The target is a DUF2750 domain-containing protein from Chitinophagaceae.

Target sequence: MRITEKEIENVLKLDPFERYKYLIKRVADTQVMYALKLGSEWAIADIDENKVFSIWSAREFALLNATGVWETYDAVEINLDFFEKAIMPLLESNGFLLNVFSINNRSGFVVELDEFIRDLNDELRNYE

Starting minibinder sequence: SMEERYIRRLRELVRKRIERVERRAGEYPEEAEEVLPLLRRLLAAAEEAIAALAEGEEARREAYERLMRALAALEDSPAYQIFFPFPGPLN

All structures and binding outcomes described here came from computational prediction, and none was measured.

The first variant put isoleucine in place of Phe86, a binder loop residue that only grazed the target's Ser102 and Asn105. The prediction suggested essentially unchanged binding, and the starting design remained the incumbent. Ile86 rested against Asn105, so the change seemed to trade one modest contact for another.

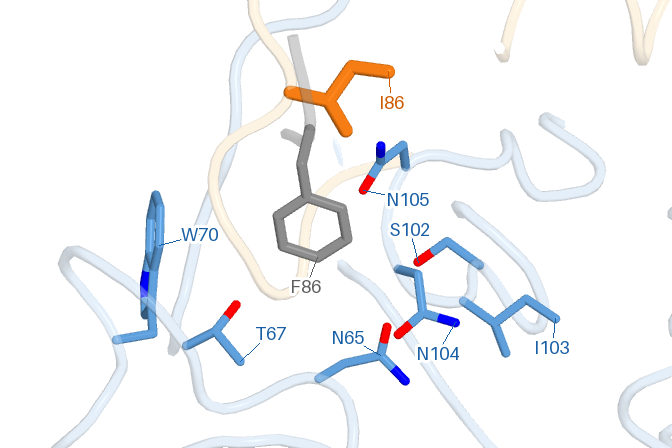
Isoleucine in place of binder Phe86 near target Trp70, Ser102 and Asn105, with the old side chain gray, the new one orange and the target's residues blue. These views use one predicted model apiece and draw its polar contacts as dashes; the text goes by what most predictions agree on, which may be fewer bonds.

Next came tryptophan in place of the same lightly engaged Phe86. This was likely a better binder, and it became the incumbent. Trp86 lay against the target's Ala45, Val52, Trp70, Asn99 and the loop from Asn105 to Ser107. Beside it, binder Pro87 gained packing on target Trp70 and a main-chain hydrogen bond with Asp46. The broad indole ring suited this mixed polar and nonpolar surface and may have helped seat the loop in this design.

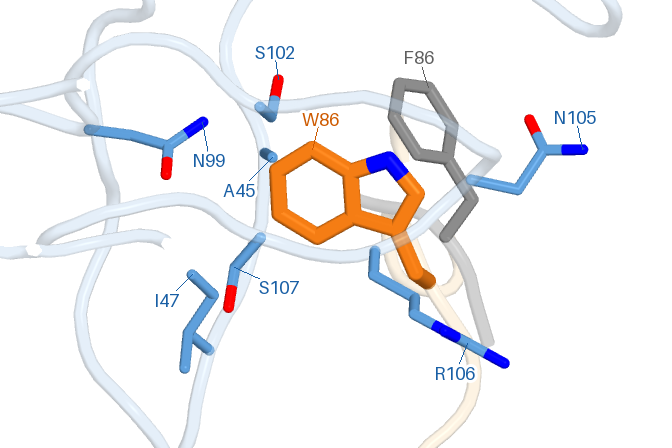
Tryptophan in place of binder Phe86, with target Ala45, Ile47, Asn99 and Asn105 to Ser107.

With Trp86 carried forward, a variant combined methionine in place of Leu67 with isoleucine in place of Met68, both in the binder's third helix. Leu67 had no persistent contact with the target, while Met68 leaned on target Asp15. Predicted binding got better, and both changes entered the incumbent. Met67 stayed clear of the target, Ile68 still met Asp15, and binder Pro87 picked up target Val69. The local contacts offered no explanation, and this variant could not divide the credit between the two changes.

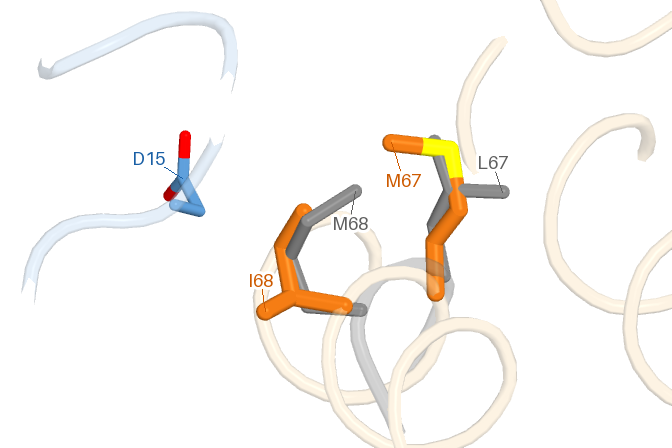
Methionine in place of binder Leu67 and isoleucine in place of Met68, with target Asp15.

Phenylalanine was then restored in place of binder Trp86, which at this point touched the target's Ala45, Ile47, Val52, Trp70, Asn105 and Ser107. The change was likely a wash for binding, so tryptophan stayed. Phe86 now covered much of the same surface, including Ala45, Ile47 and Trp70, far more than it had reached at the start. Apparently the loop could sit well in this background without the indole.

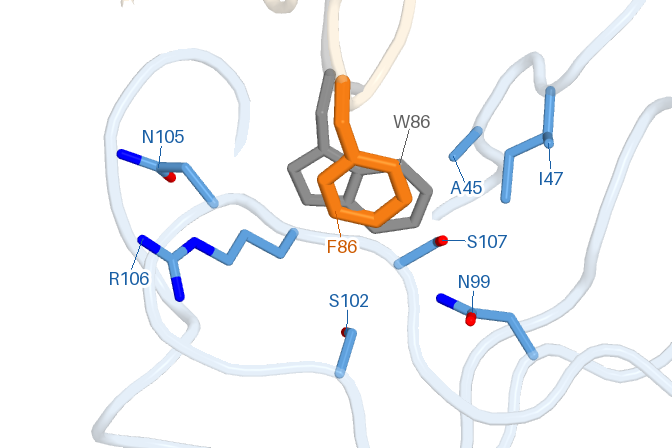
Phenylalanine in place of binder Trp86, with target Ala45, Ile47, Ser102 and Asn105 to Ser107.

One residue along, tryptophan went in place of binder Pro87, which lay against the target's Ala45, Val69 and Trp70 and made the main-chain hydrogen bond with Asp46. The variant showed far poorer predicted binding and was dropped. Trp87 kept only the contact with Trp70, and binder Trp86 lost its hold on Ala45, Ile47 and Trp70. Farther off, binder Arg5 came close to the like-charged Arg118 of the target. Proline restricts the backbone, and a bulky, freer residue probably unsettled the loop.

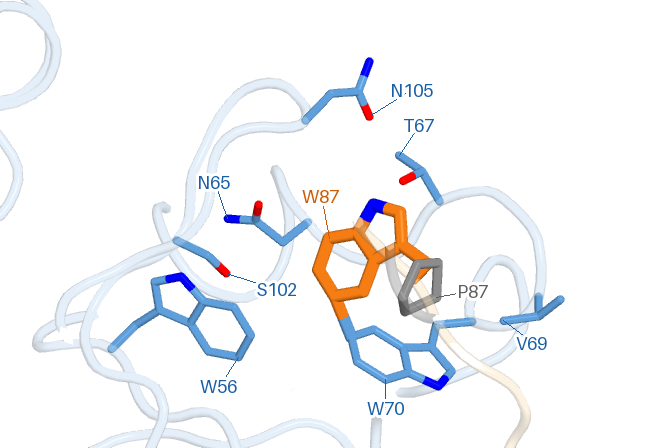
Tryptophan in place of binder Pro87, with target Trp56, Val69 and Trp70.

In the binder's first helix, tryptophan was tried in place of Arg17, a salt-bridge partner of target Asp48. Put simply, the binder was predicted to stick much less tightly, and Arg17 stayed. Trp17 touched Asp48 but could not pair with its charge, which probably accounted for the loss. A new salt bridge from binder Arg23 to target Glu49 did not compensate.

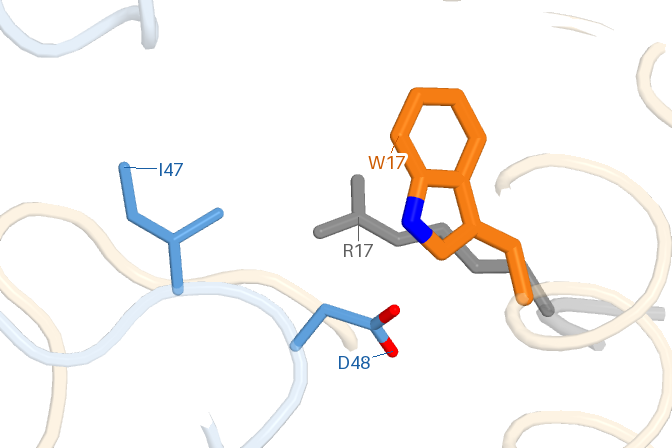
Tryptophan in place of binder Arg17, with target Ile47 and Asp48.

Another variant put proline in place of binder Arg17 and isoleucine in place of Pro87, altering both the partner of target Asp48 and the residue lying on Ala45, Val69 and Trp70. Evaluating the pair suggested far poorer binding, and neither was kept. The binder shifted on the target, with Pro17 hardly reaching Asp48 and Ile87 making no lasting contact. Binder Trp86 left Ala45 and Trp70, and binder Glu75 lost its salt bridge to target Arg106 while gaining a hydrogen bond to Ser107. Either change could have done the damage, and a proline within a helix was a likely liability in itself.

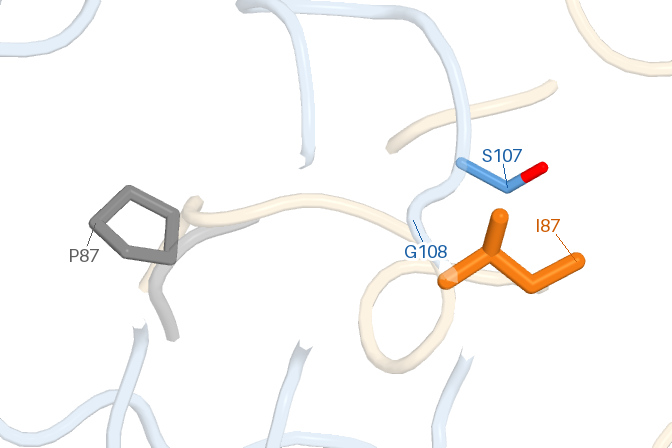
Isoleucine in place of binder Pro87, with the old binder laid onto the new pose, near target Ser107 and Gly108.

Near the start of the first helix, glutamate went in place of binder Met2, which nestled against the target's Phe17, Tyr20 and Asp119. This was likely a poorer binder than the incumbent and was set aside. Glu2 still touched Phe17 but lost Tyr20 and brought a negative charge close to Asp119. Repulsion and reduced nonpolar packing plausibly outweighed a new contact between binder Arg9 and target Phe109.

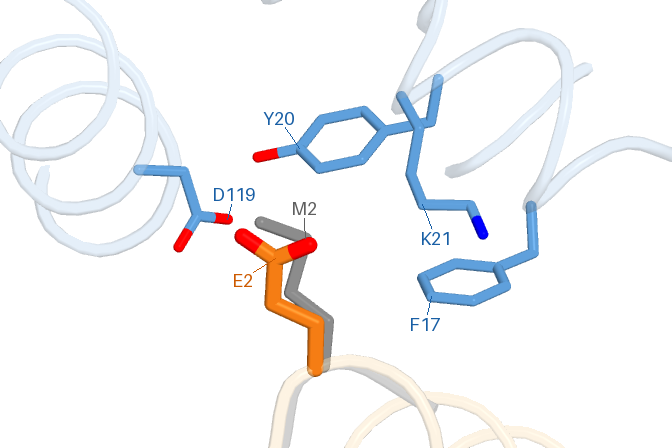
Glutamate in place of binder Met2, with target Phe17, Tyr20, Lys21 and Asp119.

Farther along that helix, threonine was put in place of binder Leu13, which only brushed target Asp48. Here predicted binding got better, and Thr13 joined the incumbent. It too only brushed Asp48, and binder Glu75 actually lost its salt bridge with target Arg106, so the contacts did not explain the gain. A smaller, polar side chain may simply have been more comfortable beside a carboxylate.

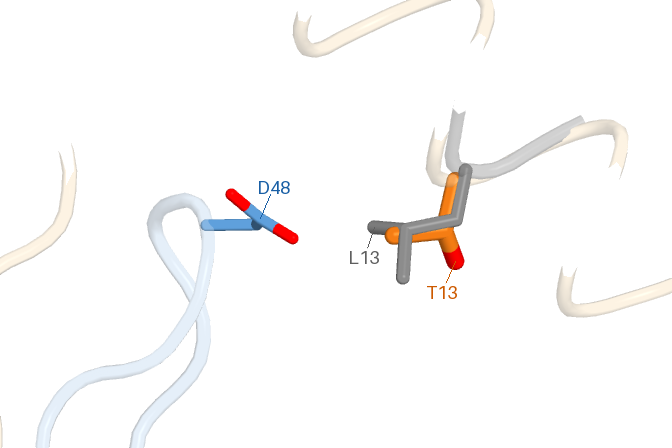
Threonine in place of binder Leu13, with target Asp48.

Methionine was then returned in place of binder Ile68, which rested on target Asp15. The change was likely a setback for binding, and isoleucine stayed. Met68 still touched Asp15, but in the binder's first helix Tyr6 lost target Pro16 and Arg9 lost its hydrogen bond to the main chain of Val110, although Arg5 gained packing on Glu115. The shorter, branched isoleucine may have positioned the helices better. This reversal suggested that Ile68 had contributed to the earlier paired gain, while leaving the role of Met67 open.

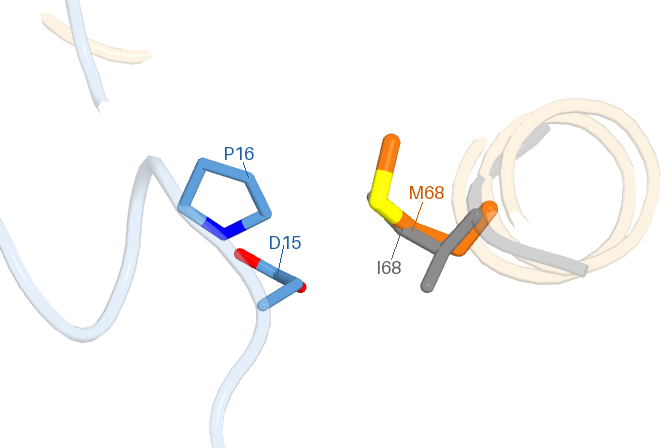
Methionine in place of binder Ile68, with target Asp15 and Pro16.

Tyrosine was next put in place of binder Glu3, a first-helix residue lying against target Phe17. The variant showed poorer predicted binding and was not kept. Tyr3 lay against Phe17 too, and offering one aromatic ring to another brought no new partners. The contacts left the loss unexplained.

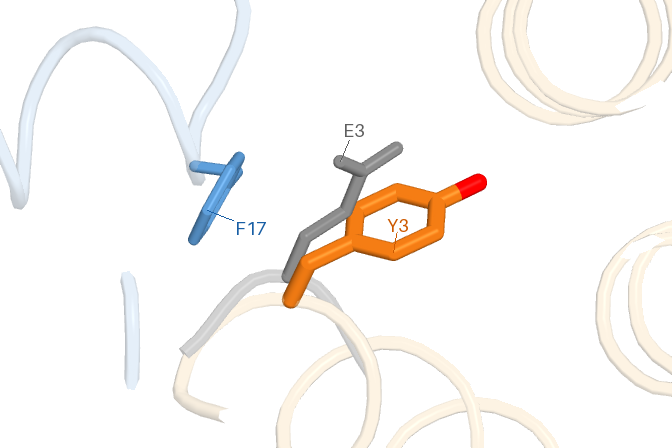
Tyrosine in place of binder Glu3, with target Phe17.

Back in the loop, threonine went in place of binder Trp86, which now covered the target's Ala45, Ile47, Trp70, Asn104 and Asn105 and hydrogen-bonded to the main chain of Asn104. The binder was expected to stick about as tightly as before, and the incumbent stood. Thr86 only skimmed Trp70 and Asn104. Binder Pro87 gave up its Asp46 hydrogen bond and its packing on Val69 and Trp70, but made a main-chain hydrogen bond to Trp70. Meanwhile binder Pro89 met target Val69, and binder Glu75 regained target Arg106. These rearrangements may have offset the lost ring, which was evidently dispensable by this stage.

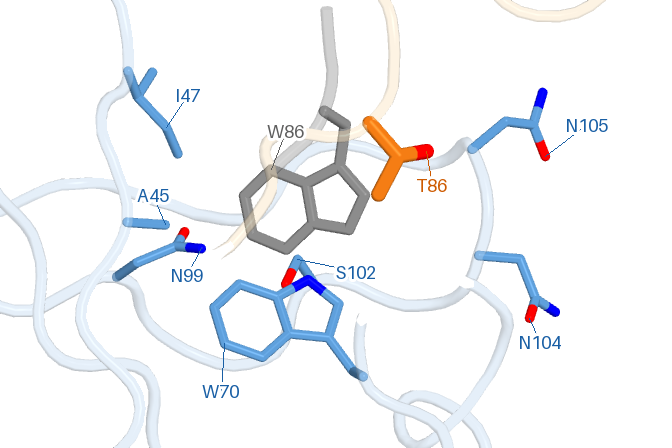
Threonine in place of binder Trp86, with target Ala45, Ile47, Trp70, Asn104 and Asn105.

Lysine was tried in place of binder Arg5, which formed salt bridges from the first helix to the target's Glu115 and Asp119. The prediction pointed to poorer binding, so arginine stayed. Lys5 scarcely reached Glu115 and made neither bridge. Binder Tyr6 also lost target Pro16, and binder Arg9 its hydrogen bond to Val110. Since the charge was conserved, what mattered was probably arginine's reach and its broad guanidinium group, which can span neighbouring carboxylates.

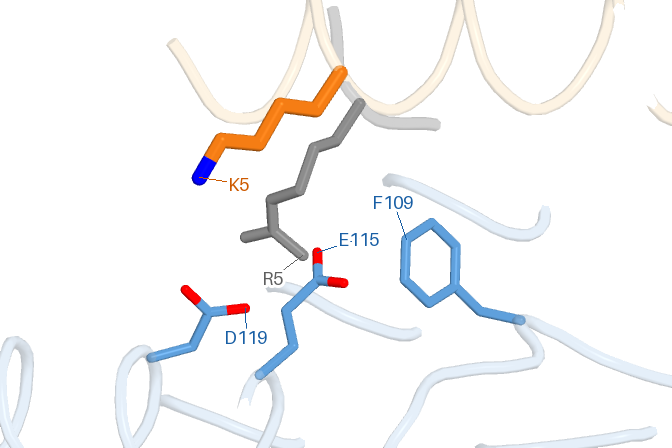
Lysine in place of binder Arg5, with target Phe109, Glu115 and Asp119.

Lysine also went in place of binder Pro87, still seated on the target's Ala45, Val69 and Trp70 and hydrogen-bonded to Asp46. This was likely a far poorer binder, and it was discarded. Lys87 touched only Asp46, with neither a salt bridge nor the main-chain bond, and new contacts from binder Arg5 to target Glu115 and binder Pro89 to target Val69 did not rescue it. Because the Thr86 variant had shed several of Pro87's contacts at no apparent cost, proline's shaping of the loop may have mattered more than any single contact.

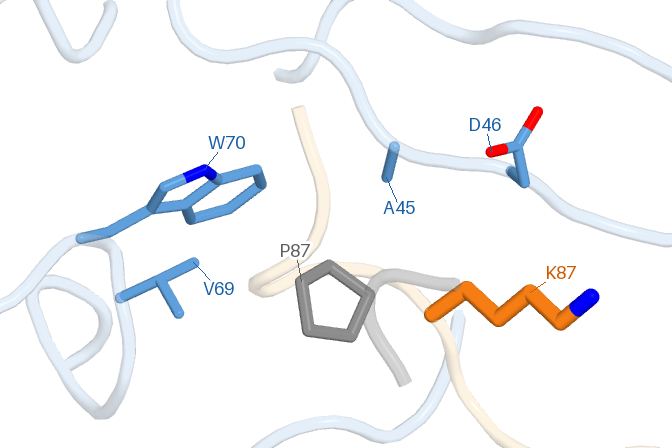
Lysine in place of binder Pro87, with target Ala45, Asp46, Val69 and Trp70.

Earlier in the same loop, isoleucine was put in place of binder Phe84, which made only glancing contact with target Asp48. In this case predicted binding got much worse, and Phe84 stayed. Ile84 had no stable target contact, binder Trp86 lost target Trp70, and binder Pro87 lost Ala45 and the bond to Asp46, though Pro89 settled on the target's Val69 and Trp70. Phe84 probably supported the loop's conformation, a role its slight contact with the target would not have revealed.

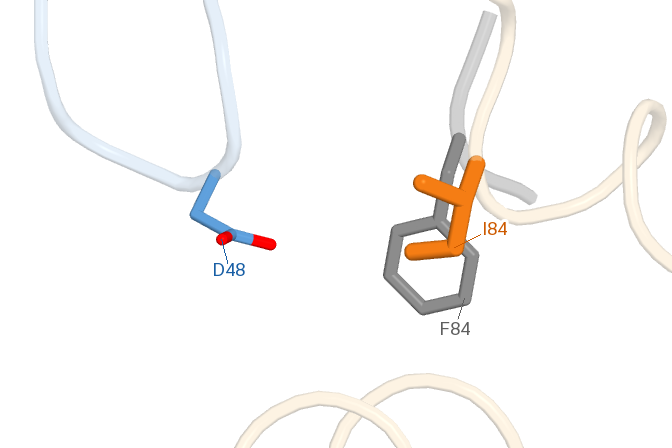
Isoleucine in place of binder Phe84, with target Asp48.

Leucine was then put in place of both binder Arg20, which formed a salt bridge with target Asp48, and binder Ile68, which rested on target Asp15. The pair was likely a large setback for binding and was not adopted. Leu20 made no sustained target contact, Leu68 still met Asp15, and binder Leu71 lost target Pro16. New contacts from binder Glu75 to target Arg106, including the salt bridge, and from binder Arg5 to target Glu115 were not enough. The lost pairing with Asp48 was a natural suspect, but position 68 had also proved sensitive, so the blame could not be assigned.

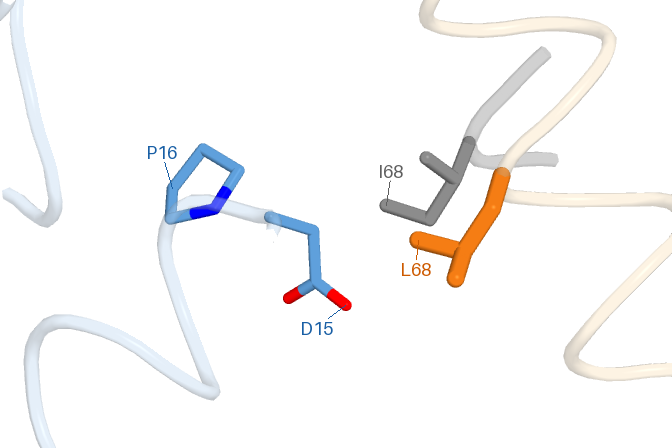
Leucine in place of binder Ile68, with target Asp15 and Pro16.

The best design overall was therefore the incumbent carrying Thr13, Met67, Ile68 and Trp86. It was predicted to bind far better than the starting design, with a confidently modelled interface.

Final sequence: SMEERYIRRLRETVRKRIERVERRAGEYPEEAEEVLPLLRRLLAAAEEAIAALAEGEEARREAYERMIRALAALEDSPAYQIFFPWPGPLN

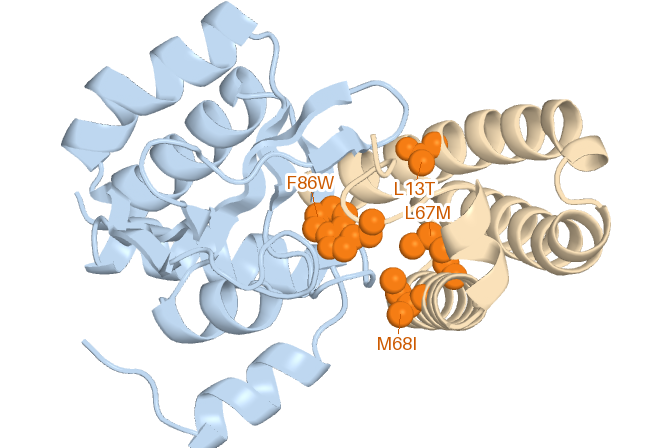
The whole final complex, with the target pale blue, the binder pale orange and the side chains that differ from the start as orange spheres.

Taken together, the predictions favored a binder whose first helix met the target's acidic residues with arginines: Arg5 for Glu115 and Asp119, Arg9 for Glu115 and the main chain of Val110, and Arg17 and Arg20 for Asp48. Of these, only Arg5 and Arg17 were tested alone, and lysine at 5 and tryptophan at 17 were substitutions to avoid. Around target Phe17, the favored arrangement was nonpolar Met2, with Tyr6 also reaching Pro16 and Phe109. An acid at binder position 2 and tyrosine at 3 were disfavored, and threonine was preferred to leucine at 13.

On the binder's third helix, the predictions favored isoleucine over methionine at 68, against target Asp15. It was accompanied by Tyr64 on Asp15, Leu71 on Pro16 and Glu75 hydrogen-bonded to the target's Asn105 and Ser107, none of which was varied. In the binder's loop, they strongly favored keeping Phe84 and Pro87, which appeared to hold the chain against the target's Ala45, Asp46, Val69 and Trp70. Position 86 was more forgiving: tryptophan gave an early predicted gain, but phenylalanine and threonine later did about as well, suggesting that preserving the loop's shape mattered more than adding bulk.